# Designing a minibinder for an RHS repeat protein

The target is an RHS repeat domain-containing protein from Enterobacterales, possibly just one domain of it.

Target sequence: YDAGGRCIRTTFPDGTRLNRRYNVADQVTDEEVTQGDSDRILSATAFRYDTLCRLTEARNASATVTFEYDDAGRMVAETLNGRRTEYAHDEVRDYITQRTTAGVTERFARGATGELTSWQLNDHAPLTLEHDPCGQEVSR

Starting binder: GSSSFFSFEAREFVHAVFPFMPLSVDMVSLMVAMDQFKAGGSKFRFEYEFEKMMKKSKEMMKKMGMSEKQIEKMQKEARKMKEKVLQ

Computed backbone of the complex, before any changes:
């Protein structure tokens, strides 16, 4: 439960102030932004967590994003104002292999050490990331 | 106008720059900071949230076993994309 956690203020050189409130588990529950000497709130975001301390919702005045997880605790979906993004993960290594939003699919190919070797949008030619200038050929 | 929303443009930015990271509190904060900057808000807040994500992304890349050379390449690209936002 939340019993009024601590607050931290960060002030930037232009006078912008960021205020964060934390729950007893040291997770941010609220953010507010003010400008200069004004206490007028320019932005306010609230965060909710489940009993496993995983982020389940972030909400501000104009948008809500919600989050879903698999049994291994990996995020499998986020939904921003009804627009769902789904994630696929490598079975052995803990990284994202695919991300799909509104029928647009990004595919992430990884090398043996987990480095991103290509990024593919739908069935378009993949963008290949260089690792060795003499070894790269476009194959899609 | 209102600068307190999660735009799809900001979401696309954070996913392009930090492709290994699912959304998190810090990524949501960066999205908000980007939208605020585009609406005339603080570049300092945007850079602050961006550097926080750079640090977390670096920790993730190390955890995944990426080489230092690959990590530096990814960070260089991320900073180029940040500079395009700041133009």
């Amino acid at each position: 439960y939340d019993a009024g956690g601590r607050c931290i203020r960060t002030t930037f050189p232009d006078g912008t102030r960021l205020n964060r409130r934390y729950n007893v588990a040291d997770q941010v529950t609220d953010e507010e932004v003010t400008q200069g000497d004004s206490d007028r709130i320019l932005s306010a975001t609230a965060f909710r967590y489940d009993t496993l301390c995983r982020l389940t919702e972030a909400r501000n005045a104009s948008a809500t994003v919600t989050f879903e997880y698999d049994d291994a605790g990996r995020m499998v979906a986020e939904t921003l104002n009804g627009r769902r993004t789904e994630y696929a993960h490598d079975e052995v290594r803990d990284y994202i292999t695919q991300r799909t939003t509104a029928g647009v699919t990004e595919r992430f190919a990884r090398g043996a050490t987990g480095e991103l070797t290509s990024w593919q949008l739908n069935d378009h030619a993949p963008l290949t990331l260089e690792h060795d200038p003499c070894g790269q050929e476009v194959s899609r | 106008g209102s600068s307190s929303f999660f735009s799809f443009e900001a979401r696309e930015f954070v996913h392009a720059v930090f492709p290994f990271m699912p959304l998190s509190v810090d990524m949501v904060s960066l999205m908000v900071a980007m939208d605020q900057f585009k609406a005339g808000g603080s570049k300092f807040r945007f850079e602050y949230e961006f550097e926080k994500m750079m640090k977390k992304s670096k920790e993730m890349m190390k955890k995944m076993g990426m080489s230092e050379k690959q990590i530096e390449k990814m960070q260089k690209e991320a900073r180029k994309m940040k500079e395009k936002v700041l133009q």

All structures here are computed, and each effect comes from comparing predicted interfaces rather than from measurement.

## The edges and the first helix

Were the binder to take on F44Y, predicted binding would stay about the same. Either ring at this third-helix position lies against the target's F12, P13 and D14, and the added hydroxyl finds no new partner. The starting design remains the reference, the best so far against which each trial is judged.

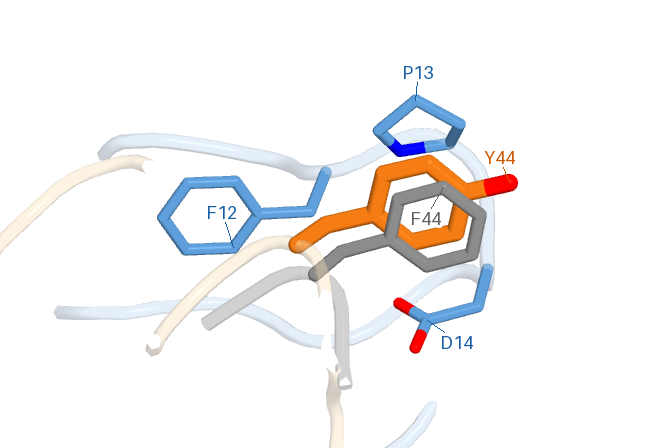
F44Y beside target F12, P13 and D14, with the old side chain gray, the new one orange and target residues blue. These views use one predicted model apiece and draw its polar contacts as dashes; the text follows the consensus of the predictions, so the two can differ.

Provided F5H is present, the binder's modelled grip holds steady. In the opening loop, phenylalanine only grazes the target's N60 and S62. Histidine settles more closely against N60, but that earns it no place in the reference.

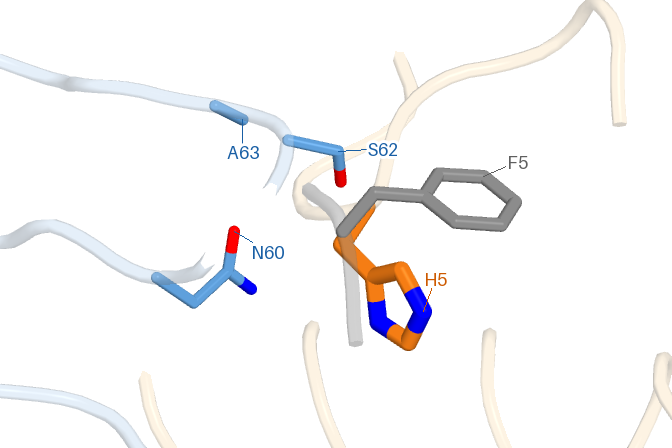
F5H near target N60, S62 and A63.

The H15R variant is predicted to bind worse, and is dropped. From the first helix, histidine hydrogen-bonds to the target's Y87, rests against R99 and shares a backbone hydrogen bond with it. Arginine loses all this and puts a positive charge beside R99, so lost bonds and repulsion may both contribute.

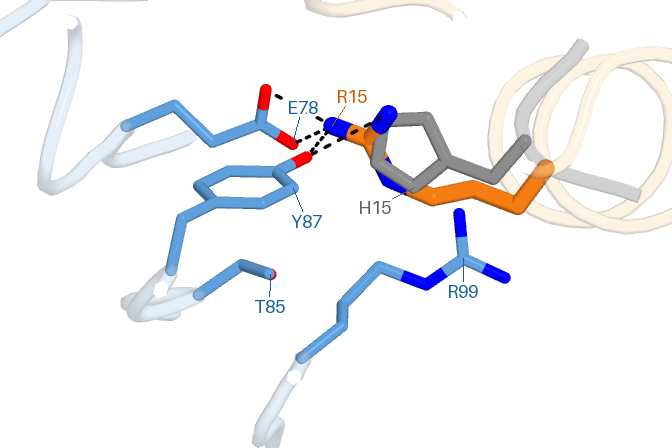
H15R with target E78, T85, Y87 and R99.

With M66V, the expected result is no change in binding. This loop methionine merely brushes the target's G114, E115 and L116, so little seems to be lost when the shorter valine falls out of reach. The reference keeps methionine.

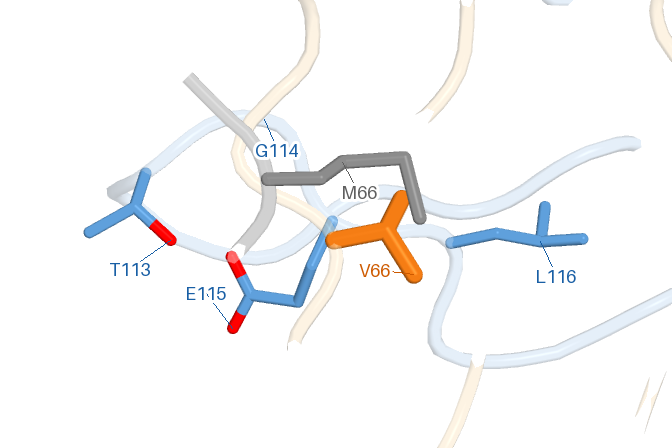
M66V near target T113, G114, E115 and L116.

## The second helix and the face around R20

Once V25Q is in place, the modelled hold on the target tightens. Valine in the second helix nestles among the target's V28, F47, Y49 and L55. Glutamine keeps only V28 and F47, while the binder's F6 picks up target T64. A polar side chain may suit a spot near the target's charged R20 and E31, but these contacts do not clearly explain the gain. V25Q joins the reference.

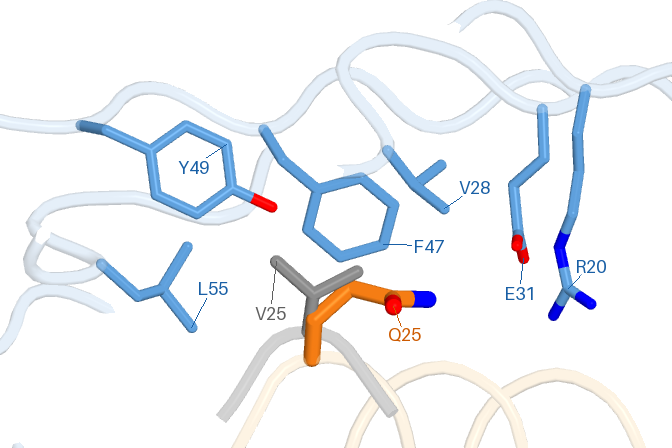
V25Q among target R20, V28, E31, F47, Y49 and L55.

The S29G variant is predicted to bind far worse. Serine hydrogen-bonds to the target's R20 and E31, while glycine makes no lasting contact. Losing those bonds is the likely cause, and glycine's flexibility may also unsettle the helix. A new hydrogen bond from binder Q36 to target S43 does not compensate, so serine stays.

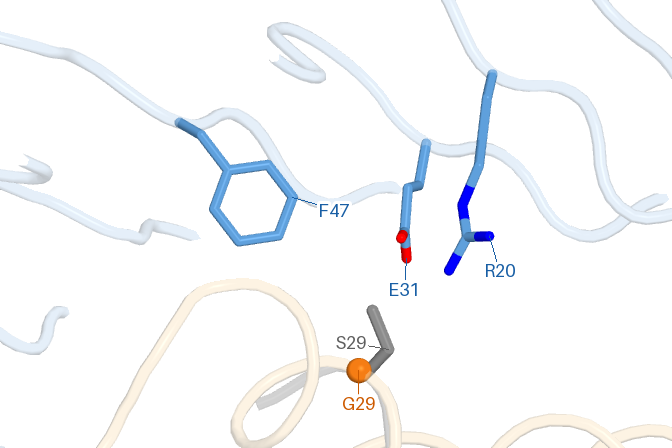
S29G with target R20, E31 and F47.

Were the binder to adopt R45Y, computed binding would be much the same. Arginine in the third helix touches the target's F12 and forms a salt bridge with E31, but sits near the positive R20. Tyrosine exchanges both charge interactions for a hydrophobic seat on F12, L18 and V33. The trade appears even, and the reference is unchanged.

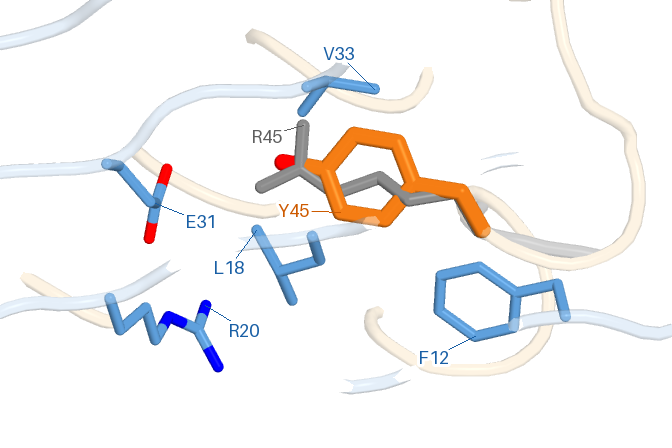
R45Y with target F12, L18, R20, E31 and V33.

## The opening loop

With F6A present, the predicted grip holds. Phenylalanine spreads across the target's T45, A58, R59, A63, T64, V65 and L80, whereas alanine just skims A63. The contacts do not explain why so much can go at so little cost, a reminder that a large footprint need not be an essential one. The swap is not kept.

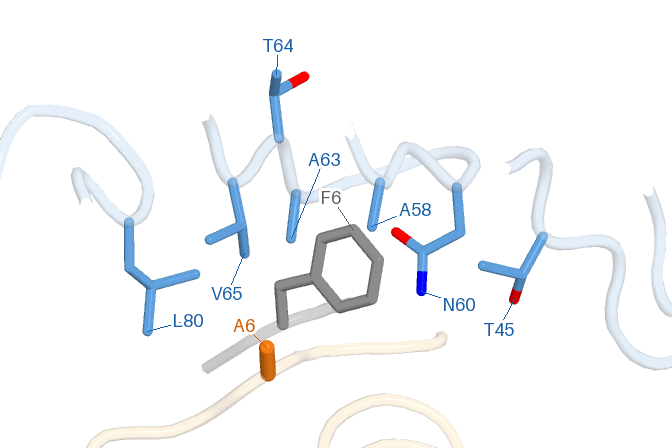
F6A with target T45, A58, N60, A63, T64, V65 and L80.

## Glutamates of the third and fourth helices

The E49Y variant binds far worse in the prediction, and is set aside. The binder's glutamate forms a salt bridge with the target's R20, despite lying near the negative E31. Tyrosine instead leans on L18 and hydrogen-bonds to E31. The binder also shifts on the target, its F6 leaving R59, A63 and T64. The salt bridge may help hold the whole arrangement in place.

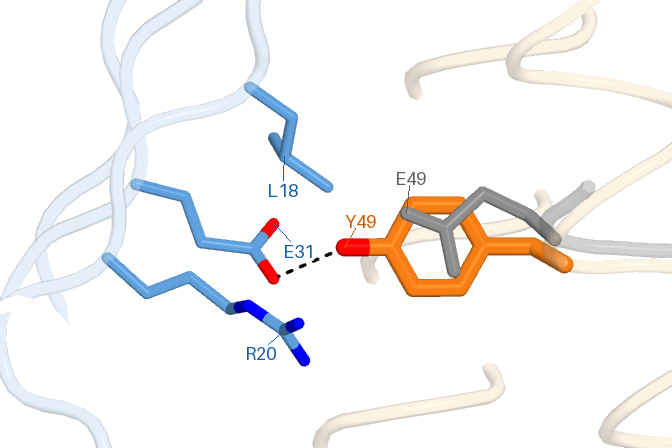
E49Y with target L18, R20 and E31.

Making the E68A swap would leave predicted binding about where it is. Neither side chain at this fourth-helix position keeps in contact with the target, so the charge seems dispensable for the interface. The reference retains glutamate.

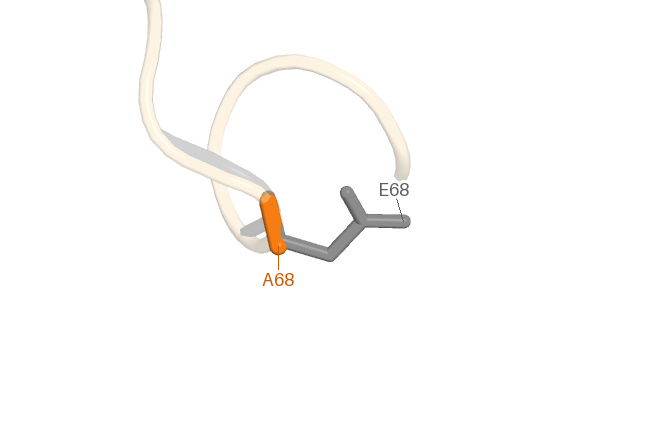
E68A, with the old binder overlaid on the new pose and no target residue near enough to draw.

## The first helix and the strands beneath it

Provided the binder carries R11Q, its computed hold tightens. Arginine hydrogen-bonds to the target's T85 but lies near another positive charge, R83. Glutamine bonds to E78, R83 and T85 and rests against L80. A neutral amide can both donate and accept hydrogen bonds, which probably suits this patch of mixed charge. R11Q is carried forward alongside V25Q.

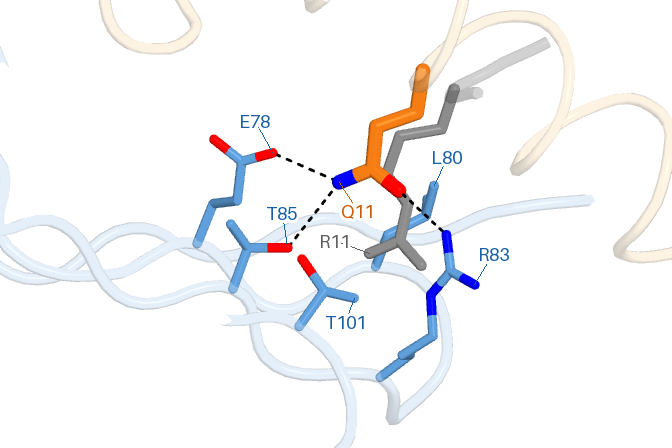
R11Q with target E78, L80, R83, T85 and T101.

The A16R variant is expected to bind about equally. Alanine has no lasting partner, while arginine reaches the target's E106 to form a salt bridge. Such a pair at the rim may gain little over contact with water, and the reference keeps alanine.

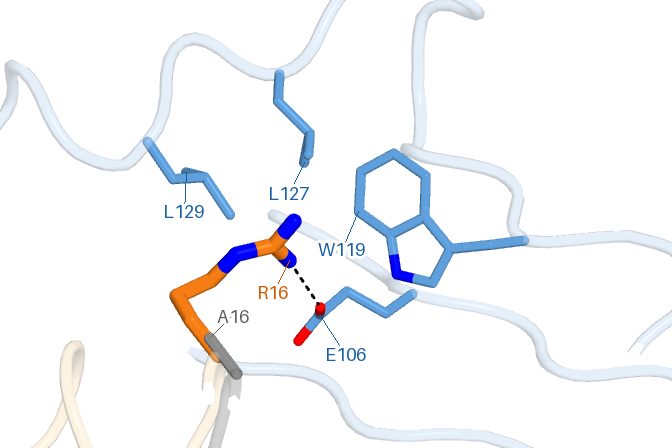
A16R with target E106, W119, L127 and L129.

## The third helix opposite R20

Were the updated reference, now with Q11, to take on E49Y, the result would be a predicted loss of binding. Tyrosine again trades the salt bridge to target R20 for contact with L18 and a hydrogen bond to E31. This time the binder's S29 also loses its bond to R20. The penalty is smaller than before, but both trials suggest that R20 needs its partners. Glutamate stays.

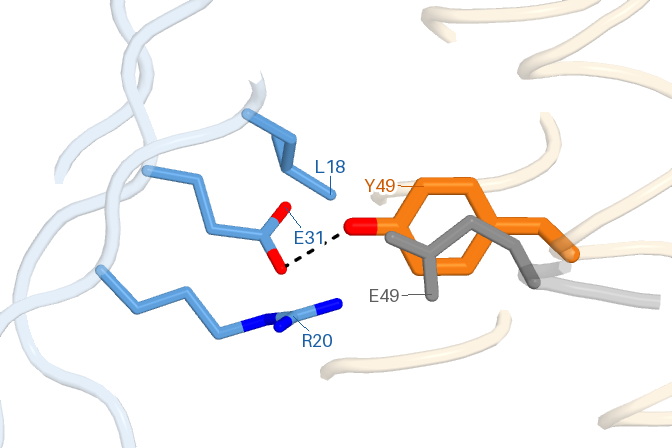
E49Y on the updated reference, with target L18, R20 and E31.

## Hydrophobic patches across the interface

With P22L in place, the modelled grip holds. Proline, in the loop between the first two helices, sits on the target's M75 and Y87. Leucine keeps both and reaches I96 too, without enough benefit to displace the reference.

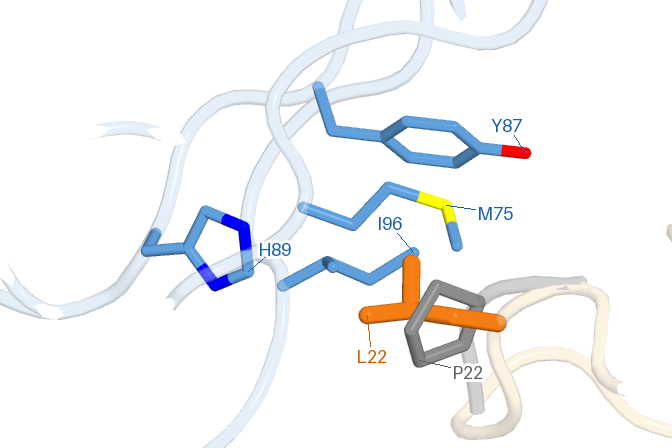
P22L with target M75, Y87, H89 and I96.

The F8L variant is predicted to bind about as well, and is not adopted. Phenylalanine covers the target's L80 and R83, while leucine keeps only R83. The binder's F6 meanwhile regains target V65, which may offset the loss.

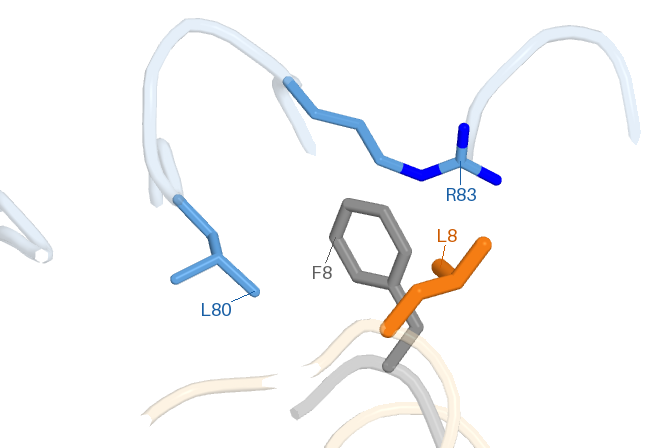
F8L with target L80 and R83.

Introducing F44M would make little difference to computed binding. Methionine meets the target's F12, P13 and D14 just as phenylalanine and tyrosine do, suggesting that hydrophobic bulk serves here with or without a ring. The reference keeps phenylalanine.

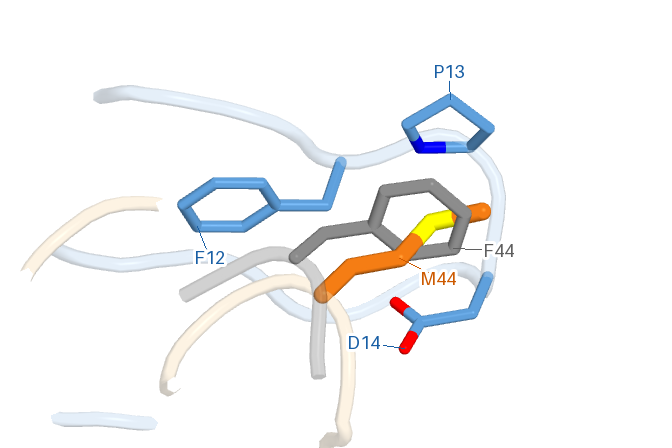
F44M with target F12, P13 and D14.

Provided F6M, A16R and R45Y are present together, the predicted hold tightens, and this design becomes the reference. The binder's F6 has no stable contact in this comparison, whereas methionine lies along the target's A58, R59, N60 and A63. At position 16, arginine only grazes target R99 and W119, which alanine does not reach. Tyrosine at 45 again trades arginine's charge interactions for target F12, L18 and V33. The binder's F5 and P19 also gain backbone hydrogen bonds to target N60 and R99, respectively. A16R and R45Y each changed little on their own, and F6M has no solo trial, so the credit belongs to the combination.

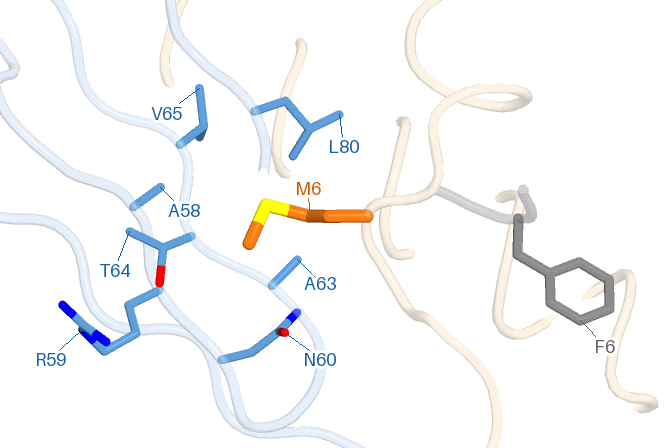
F6M, with the old binder overlaid on the new pose, beside target A58, R59, N60, A63, T64, V65 and L80.

## What this target wants

The best design carries F6M, R11Q, A16R, V25Q and R45Y. It is predicted to bind far better than the start, with a confidently modelled interface.

Final binder: GSSSFMSFEAQEFVHRVFPFMPLSQDMVSLMVAMDQFKAGGSKFYFEYEFEKMMKKSKEMMKKMGMSEKQIEKMQKEARKMKEKVLQ

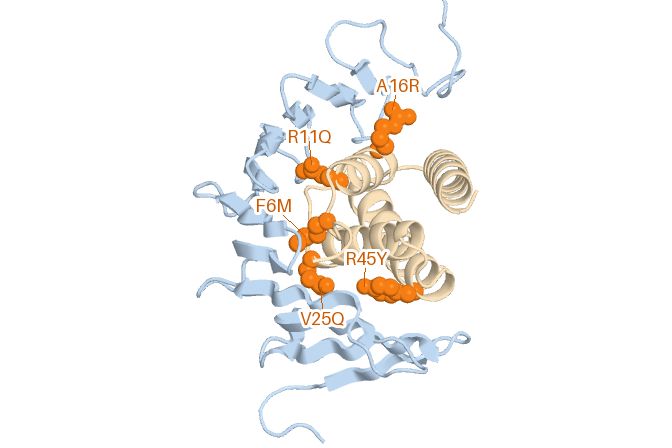
The final complex, with the target pale blue, the binder pale orange and side chains that differ from the start as orange spheres.

The predictions favor well-matched polar partners at two sites. Facing the target's R20 and E31, the binder does best with the small hydroxyl of S29, the negative charge of E49 and the amide of Q25, which hydrogen-bonds to E31 in the final model. Facing the target's E78, R83, T85, Y87 and R99, it does best with the neutral hydrogen bonders Q11 and H15.

The hydrophobic contacts look more forgiving. The binder's F44, Y45 and Y48 cover the area around target F12 and L18, while its M6, F8 and P22 rest on other patches. Positions 8, 22 and 44 accept other hydrophobic side chains, and position 6 even tolerates alanine. Extra contact alone does not reliably improve the prediction.

The models argue against arginine at binder positions 11 and 15, near the target's own arginines. Above all, they disfavor glycine at 29 and tyrosine at 49, each of which takes a partner away from the target's R20.